Tuning a nanobody against a BON domain-containing protein

The surface covered by this nanobody was a largely helical face of a BON domain-containing protein from Streptomyces atratus, where small nonpolar side chains lay among charged ones. All structures here were modeled, and every statement about binding is a prediction drawn from those models rather than a measurement.

Target sequence: MHRSALLNAPIRDDAGIREEIESRILAEHFPSARNTIEVTVRNGVVNVSGRIAEADVPRLLAAVEAIDDVTEVVDHLNTVTG

Starting nanobody: QVQLVETGGGLVQAGGSLRLSCAASGSTPGNQLMGWFRQAPGKEREFVATITDKKLFKYYADSVKGRFTISRDNGKNMVYLQMHSLKPEDTAIYYCAALDLEKNRPFLLEWYWGQGTQVTVSS

The two are predicted to dock like this:
């Protein structure tokens, strides 16, 4: 089975979930935070850490929760206030 | 699109309790984040609590953890904020807010806002 078959099937592995978070969510909607946020994924459990504005936390976490195959989101973010 | 109407604000003594309600009407998305923000005079609007639609994950600002509880009435598009142990610092206009999470809408992660309801906590 080639890597192209993984790209055509539903994303089920942790690397695919991580790539979706980094490319579709962070880069597109949180560009100022994308380089300060670290994302790890293990068995559908997403750990989010790094610095972000407190007002952006619920948007980020909810967008991650909405991804298929994500079962839990663990929030280790350090919030900053303006 | 969606209209949000807050009720339940008012004047309460420190240490007291209050329950805010938010009714969503109009066109409702199939997956949304709903919650509460607040704005005190001279300050920026700040996050208070949110709850997701499908998995009912709840998030709270550190300043309200243990004192406030967010909940959702399944199928009614109602969101509630139960506030206990209120402090003068909780005085603010409280806004219901909603965010559309449909994954085919990559261009927006922007909040819809209600009109706000005043909560005043007296010493």
């Amino acid at each position: 089975m080639h890597r192209s078959a993984l790209l055509n099937a539903p994303i089920r592995d942790d690397a695919g979930i991580r790539e979706e978070i980094e490319s579709r969510i962070l880069a597109e909607h949180f560009p100022s935070a994308r380089n300060t946020i670290e994302v790890t994924v293990r068995n559908g459990v997403v750990n989010v850490s790094g610095r972000i504005a407190e007002a952006d936390v619920p948007r980020l976490l909810a967008a991650v929760e909405a991804i298929d195959d994500v079962t839990e989101v663990v929030d280790h973010l350090n919030t900053v206030t303006g | 699109q969606v209209q949000l109407v807050e009720t339940g604000g008012g004047l309460v003594q420190a240490g007291g309790s209050l329950r805010l309600s938010c009714a969503a009407s109009g066109s409702t998305p199939g997956n949304q984040l709903m919650g509460w923000f607040r704005q005190a005079p001279g300050k920026e609007r700040e996050f208070v609590a949110t709850i997701t639609d499908k998995k009912l994950f709840k998030y709270y600002a550190d300043s309200v953890k243990g004192r406030f509880t967010i909940s959702r009435d399944n199928g009614k598009n109602m969101v509630y904020l139960q506030m206990h142990s209120l402090k003068p610092e909780d005085t603010a206009i409280y806004y219901c807010a909603a965010l559309d999470l449909e994954k085919n809408r990559p261009f927006l992660l922007e909040w819809y806002w209600g009109q706000g309801t005043q909560v005043t906590v007296s010493s």

Residues are numbered sequentially along each chain, not by an antibody scheme. At the start, binder L33 in CDR1, T50 in CDR2, and F47 and W111 gathered around target P58. The CDR2 loop also reached target L61, E65 and V70, while CDR3 met target H29, R59, A62 and D68. Each design below carried several changes to the binder and was compared with the parent sequence, meaning the best one up to that point.

1. Y59R and L101D weakened predicted binding. In the parent sequence, Y59 of CDR2 rested against target L61, and L101 of CDR3 against target A62. Placing charges beside these nonpolar residues was probably costly, but the new complex could not be modeled reliably. The starting sequence remained the parent.

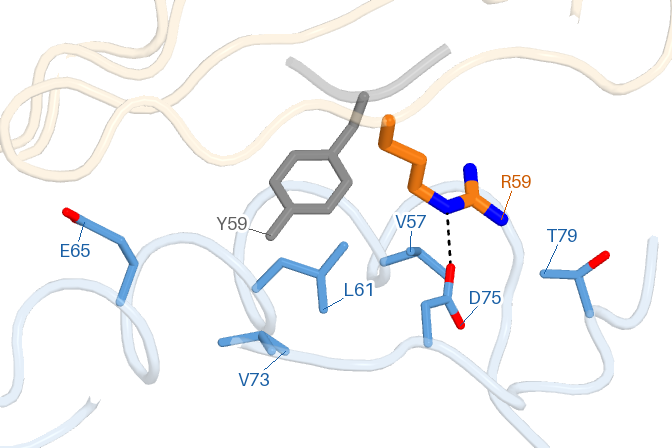
Y59R near target V57, L61 and E65, with the old side chain in gray, the new one in orange and target residues in blue. In every panel, a dashed line is a polar contact in that particular model; the text counts only contacts that most of the models share.

2. Q32N, K55F and L108T gave a better predicted binder. In CDR2, K55 had hydrogen bonded to the backbone of target E65 and V70. F55 kept a backbone hydrogen bond with E65 and laid its ring across target E65 and V70 through V73, while neighboring binder K54 took up the bond to V70. N32 in CDR1 only grazed the target, and T108 in CDR3 made no lasting contact, so the ring was the likeliest source of the gain. This design became the parent sequence.

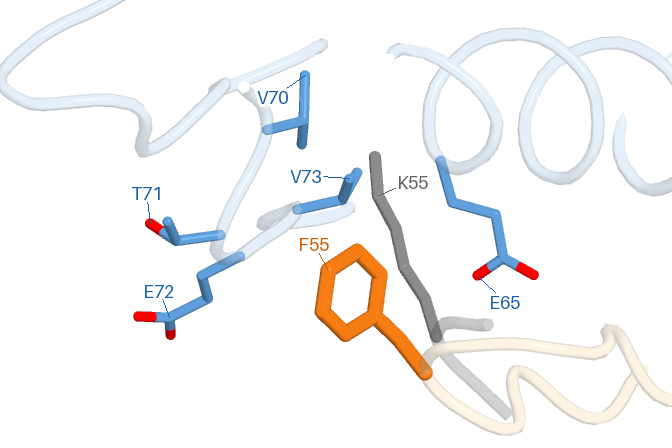
K55F beside target E65 and V70 through V73, with the old binder superimposed on the new pose.

3. T52Y, F55D and L109Q were predicted to diminish binding greatly. T52 in CDR2 had fitted against target A62 and hydrogen bonded to target E65, whereas L109 in CDR3 had only brushed target R59. No dependable pose emerged. Tyrosine may have crowded the helix, and aspartate would have replaced the ring at 55 with a negative charge near target E65 and E72. The design was dropped.

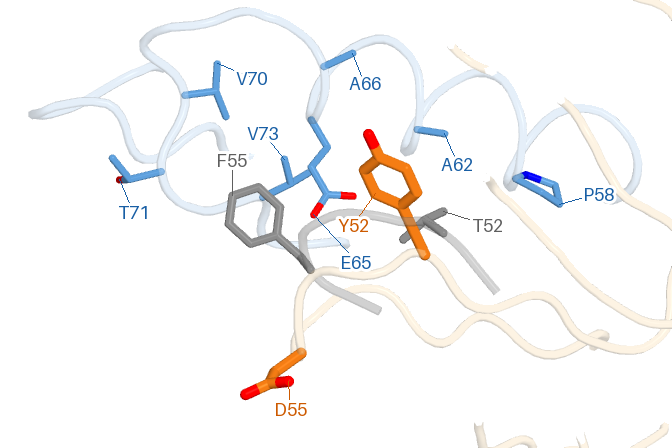
T52Y and F55D near target A62, E65, T71 and V73.

4. With N32F, Y59V and P106S, predicted binding was essentially unchanged. V59 preserved the tyrosine's contact with target P58 and added target V57, suggesting that a smaller nonpolar group could serve there. F32 found no stable partner, and S106 in CDR3 only skimmed target E28. The parent sequence was retained.

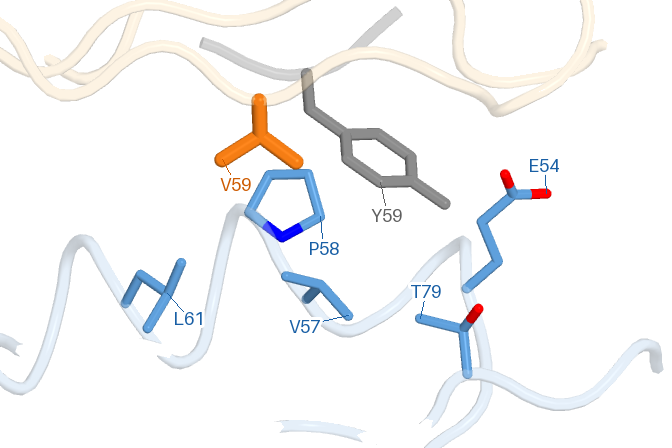
Y59V beside target V57, P58 and L61.

5. K54P, F55N and L101F were computed to be unfavorable. K54 had hydrogen bonded with target E65 and V70, and F55 had covered the adjoining strand, but neither replacement held on to the target. Proline cannot donate a hydrogen bond, and asparagine offers little nonpolar surface. F101 added target A66 to its contact with A62, apparently too little to compensate, and the changes were discarded.

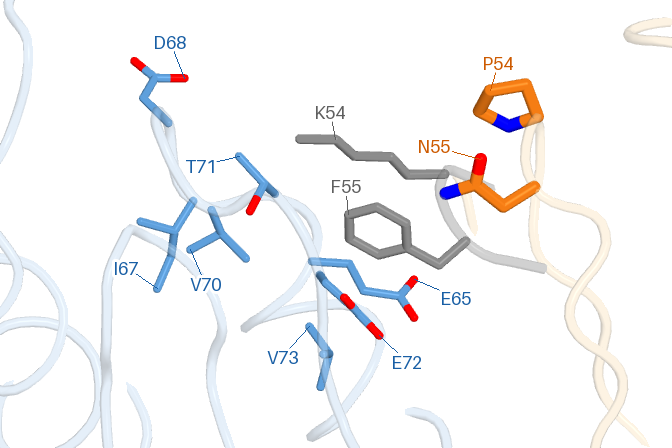
K54P and F55N near target E65, I67, V70 and V73.

6. F55L, Y59G and F107L produced a poorer predicted binder. All three removed aromatic rings: F55 from the target strand, Y59 from target P58, and F107, in CDR3, from target H29 and A63. The combined loss of surface may have been too great, but the pose was too uncertain to assign blame. The parent sequence stayed.

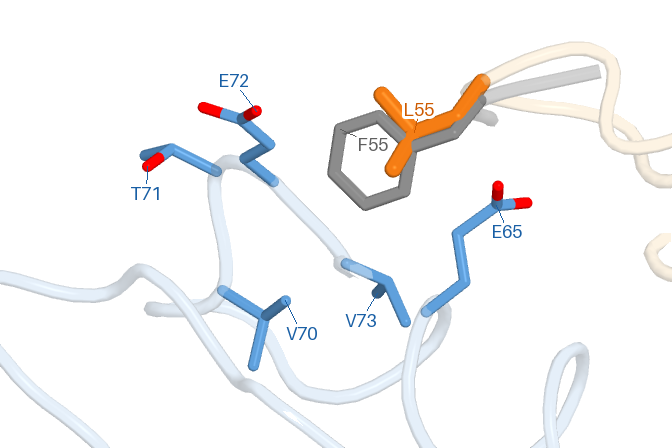
F55L near target E65 and V70 through V73.

7. Predicted binding was much weaker with L33Y, T50K and L56A. L33 had nestled against target P58, R59 and A62, with T50 also touching P58, while L56 in CDR2 had been peripheral. The model could not place this binder with confidence. Larger side chains at 33 and 50 plausibly overfilled the space around the proline and brought a positive charge near target R59. None was kept.

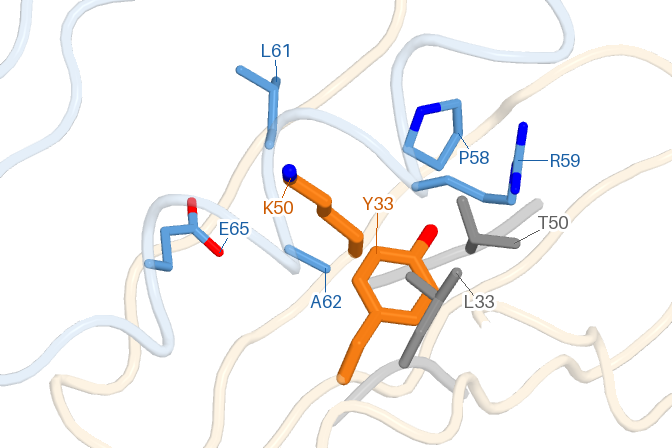
L33Y and T50K near target P58, R59 and A62.

8. F55V, F57Y and Y59K, all in CDR2, were predicted to diminish binding. F55 and F57 had both leaned on target V73, and Y59 on target P58. Shortening one side chain and making the others more polar probably eroded this nonpolar surface, although no reliable pose was available to show it. The design was set aside.

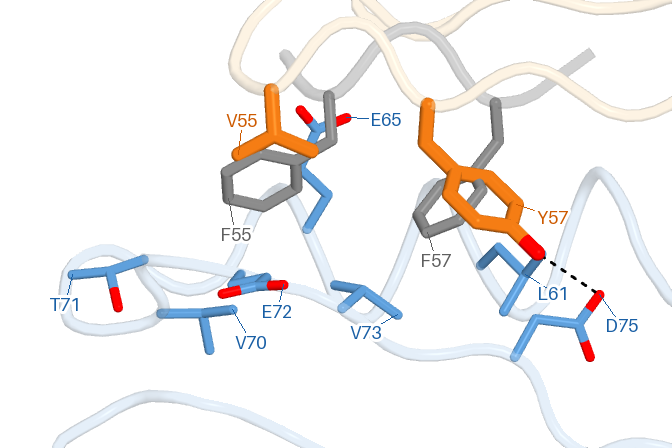
F55V and F57Y near target L61, E65 and V73.

9. K54Y, L99Y and E102D weakened predicted binding. Y54 retained a backbone hydrogen bond with target E65 and touched target R3, but lost the lysine's bond to the backbone of target V70. In CDR3, Y99 met target R59 just as leucine had, and residue 102 remained out of steady contact. The loss at 54 was thus the most visible explanation, and the parent sequence stood.

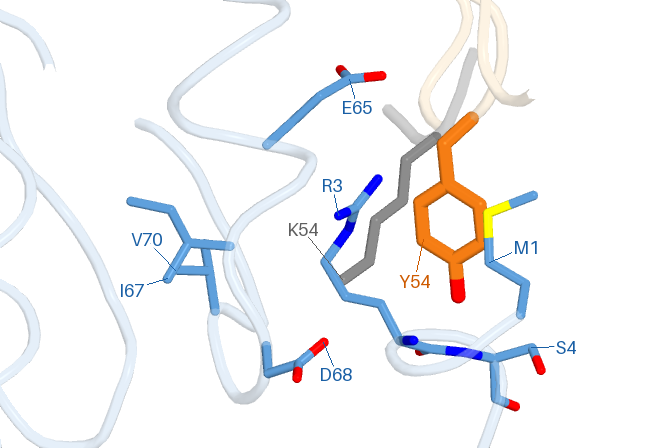
K54Y among target R3, E65 and V70.

10. K54R, K103L and L109M were predicted to boost binding. R54 hydrogen bonded to the backbone of target E65, I67 and V70, a reach that suited arginine's several donor groups and the exposed carbonyls typical of a helix end. In CDR3, L103 gave up a salt bridge with target D68 but settled against target A66 and I67 and formed a backbone hydrogen bond with target R24. M109 lay against target H29, F30 and R59, where leucine had only brushed R59. Any of the three could have contributed, and all entered the new parent sequence.

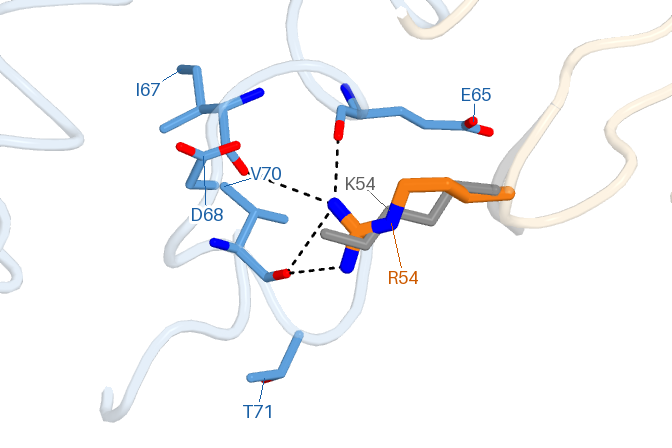
K54R beside target E65, I67 and V70.

11. T52L and L101V made a poorer predicted binder. L52 added contact with target L61, but without a hydroxyl it lost the threonine's hydrogen bond to target E65. V101 kept target A62 and exchanged A63 for A66, while binder L33 lost touch with target R59. The missing hydrogen bond was a plausible cause, although this design could not separate the two changes. It was not carried forward.

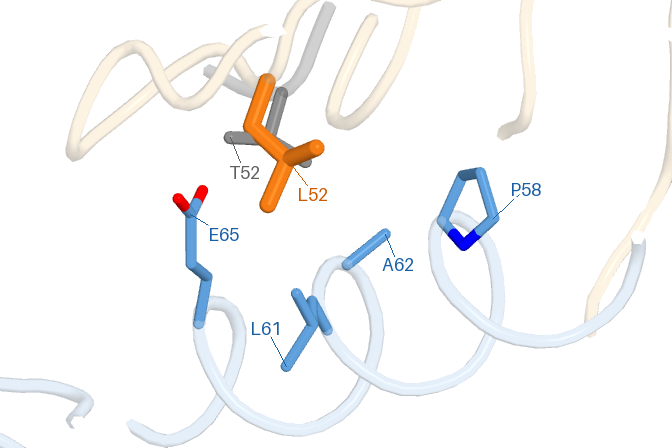
T52L beside target L61, A62 and E65.

12. L33V, F55Y and M109L were computed to be unfavorable. The shorter V33 kept target A62 but no longer reached P58 or R59. Y55 gained hydrogen bonds to the backbone of target V70 and T71, yet lost the phenylalanine's contacts with E72 and V73. L109 preserved the methionine's partners and added target A63, so lost packing at 33 or 55 seemed the likelier cost. The parent sequence was kept.

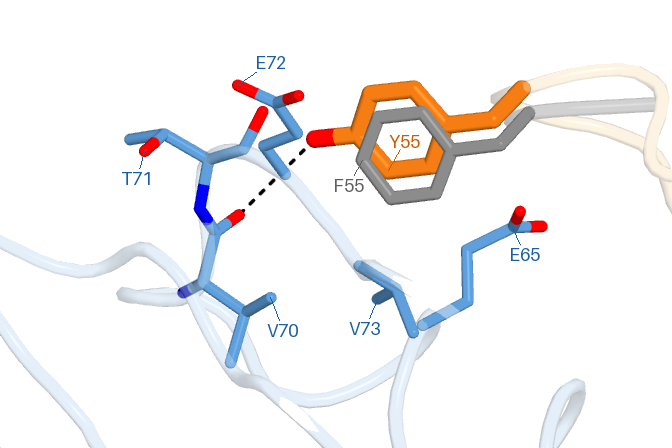
F55Y beside target E65 and V70 through V73.

13. Predicted binding was weaker with T52L, D53S and F57G in CDR2. L52 again lacked the hydrogen bond to target E65, and glycine left no side chain to meet target V73. S53 formed a backbone hydrogen bond with E65, which the aspartate had only grazed, but this apparently did not offset the losses. The design was discarded.

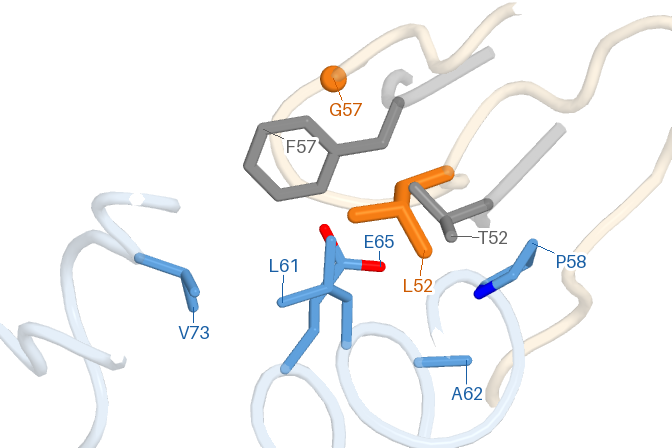
T52L and F57G near target A62, E65 and V73.

14. R54Y, F55I and L56M gave a much poorer predicted binder. Y54 lost the arginine's hydrogen bonds with target E65, I67 and V70, and I55 held E65 but fell short of the target strand. M56 was as marginal as the leucine before it. Binder R105 in CDR3 also sat near the like charge of target R24. Losing both neighboring CDR2 anchors probably explained much of the decline, and the parent sequence remained.

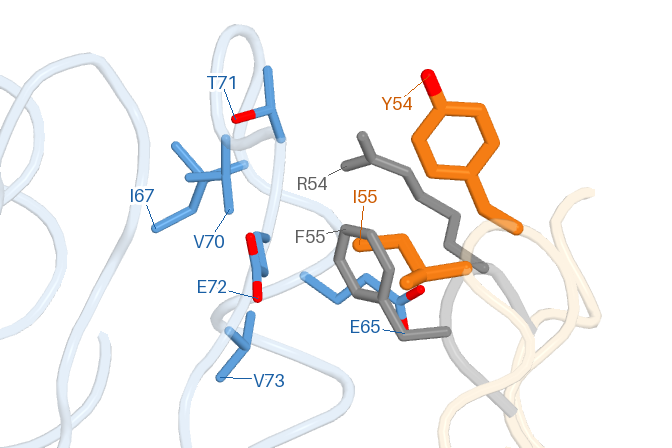
R54Y and F55I near target E65, I67, V70 and V73.

15. T52L and F107L were predicted to diminish binding. L107 kept the phenylalanine's contact with target H29 and added a backbone hydrogen bond to it, along with contact with target I25. L52, however, again forfeited the hydrogen bond to target E65, and binder L33 slipped from target R59. This recurring pattern pointed toward T52L as the liability. Neither change was adopted here.

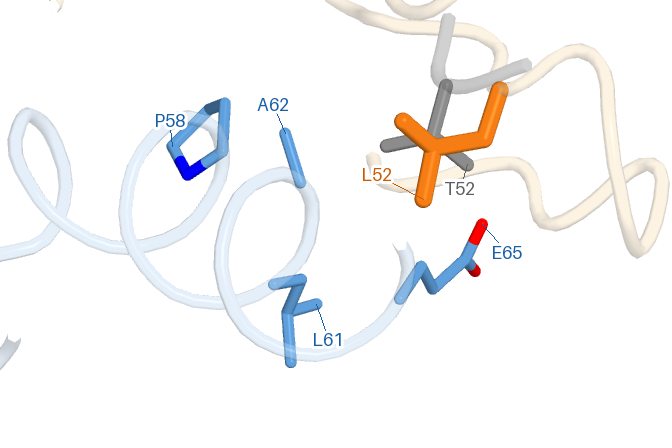
T52L beside target P58, L61, A62 and E65.

16. The pair T52L and F57G also weakened predicted binding. As in design 13, the threonine's hydrogen bond to target E65 and the ring's contact with target V73 disappeared. Binder R54 lost part of its hold on E65 as well, suggesting that these CDR2 residues supported one another. The parent sequence was unchanged.

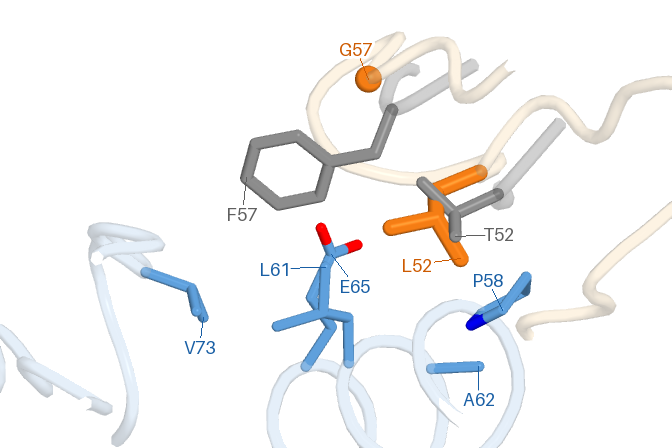
T52L and F57G near target L61, E65 and V73.

17. R54Y, F55K and R105Q were computed to be strongly unfavorable. Y54 made no persistent contact, and K55 bonded to the backbone of target V70 without covering the strand as the ring had. Q105 lost a backbone hydrogen bond with target R24, and binder L103 lost target A66. Moving the positive charge from 54 to 55 did not appear to replace either anchor, and the design was dropped.

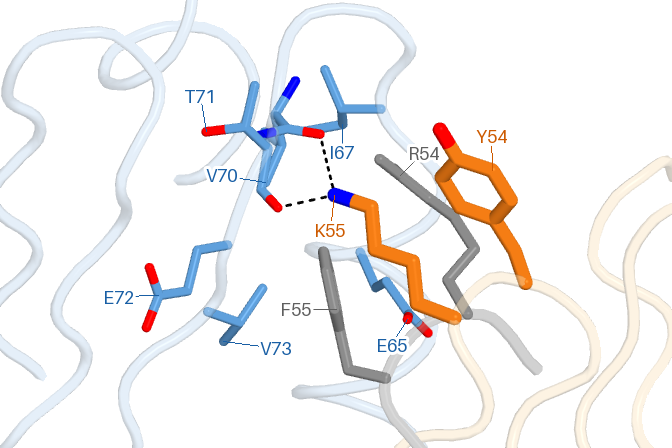
R54Y and F55K near target E65, V70 and V73.

18. With L101V and F107L, predicted binding was much stronger. V101 shifted from target A62 and A63 to A63 and A66. L107 fitted against target R24, I25 and H29 and made a backbone hydrogen bond with H29, whereas phenylalanine had touched only H29. Binder N104 gained a backbone hydrogen bond with target R24, although binder L33 lost target A62. The smaller side chains may have let CDR3 sit closer to both helices. Each change had appeared with T52L in a poorer predicted binder, which reinforced the case for threonine at 52. Both were kept.

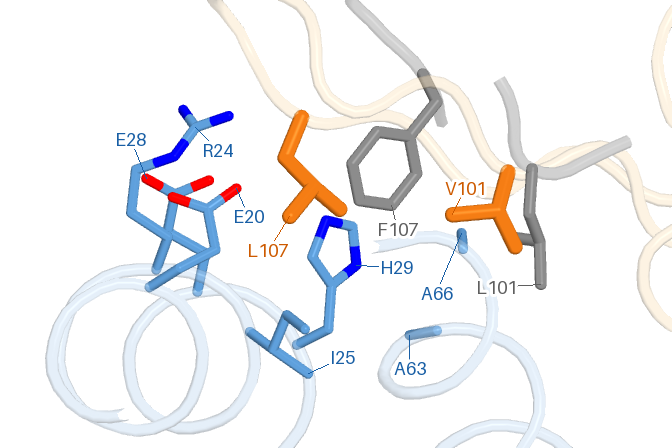
L101V and F107L near target R24, I25, H29, A63 and A66, with the old binder superimposed on the new pose.

Design 18 was the best overall and a far better predicted binder than the start, with a confidently modeled interface. It carried Q32N, K54R, K55F, L101V, K103L, F107L, L108T and L109M.

Final nanobody: QVQLVETGGGLVQAGGSLRLSCAASGSTPGNNLMGWFRQAPGKEREFVATITDRFLFKYYADSVKGRFTISRDNGKNMVYLQMHSLKPEDTAIYYCAALDVELNRPLTMEWYWGQGTQVTVSS

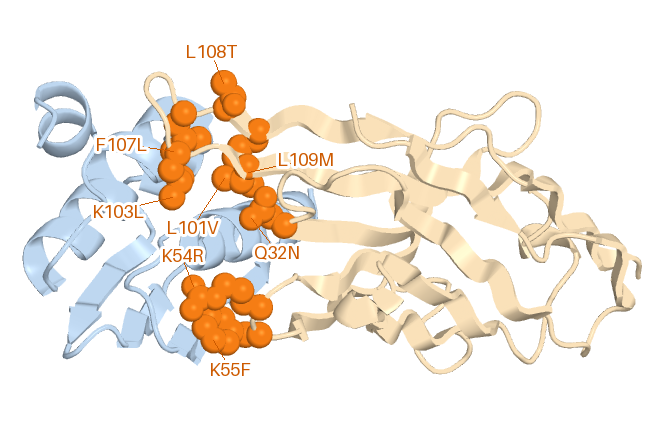
The final complex, with the target in pale blue, the binder in pale orange and side chains that differ from the start as orange spheres.

Because changes always came in groups, preferences at single positions remain inferences. Around target E65 and the following loop and strand, the predictions favored a small hydrogen-bonding threonine at binder position 52, an arginine at 54 to reach the backbone, and phenylalanines at 55 and 57 to cover the strand near V73. Around target P58, they favored leucine at binder position 33 and an uncharged side chain at 59, either tyrosine or valine. In CDR3, they favored aliphatic side chains of moderate size: V101 and L103 against target A63, A66 and I67, and L107 and M109 against target R24, I25, H29 and F30. They argued against added bulk at binder positions 33, 50 and 52, charges at 59 or 101, proline or tyrosine at 54, and any of the tested replacements for F55.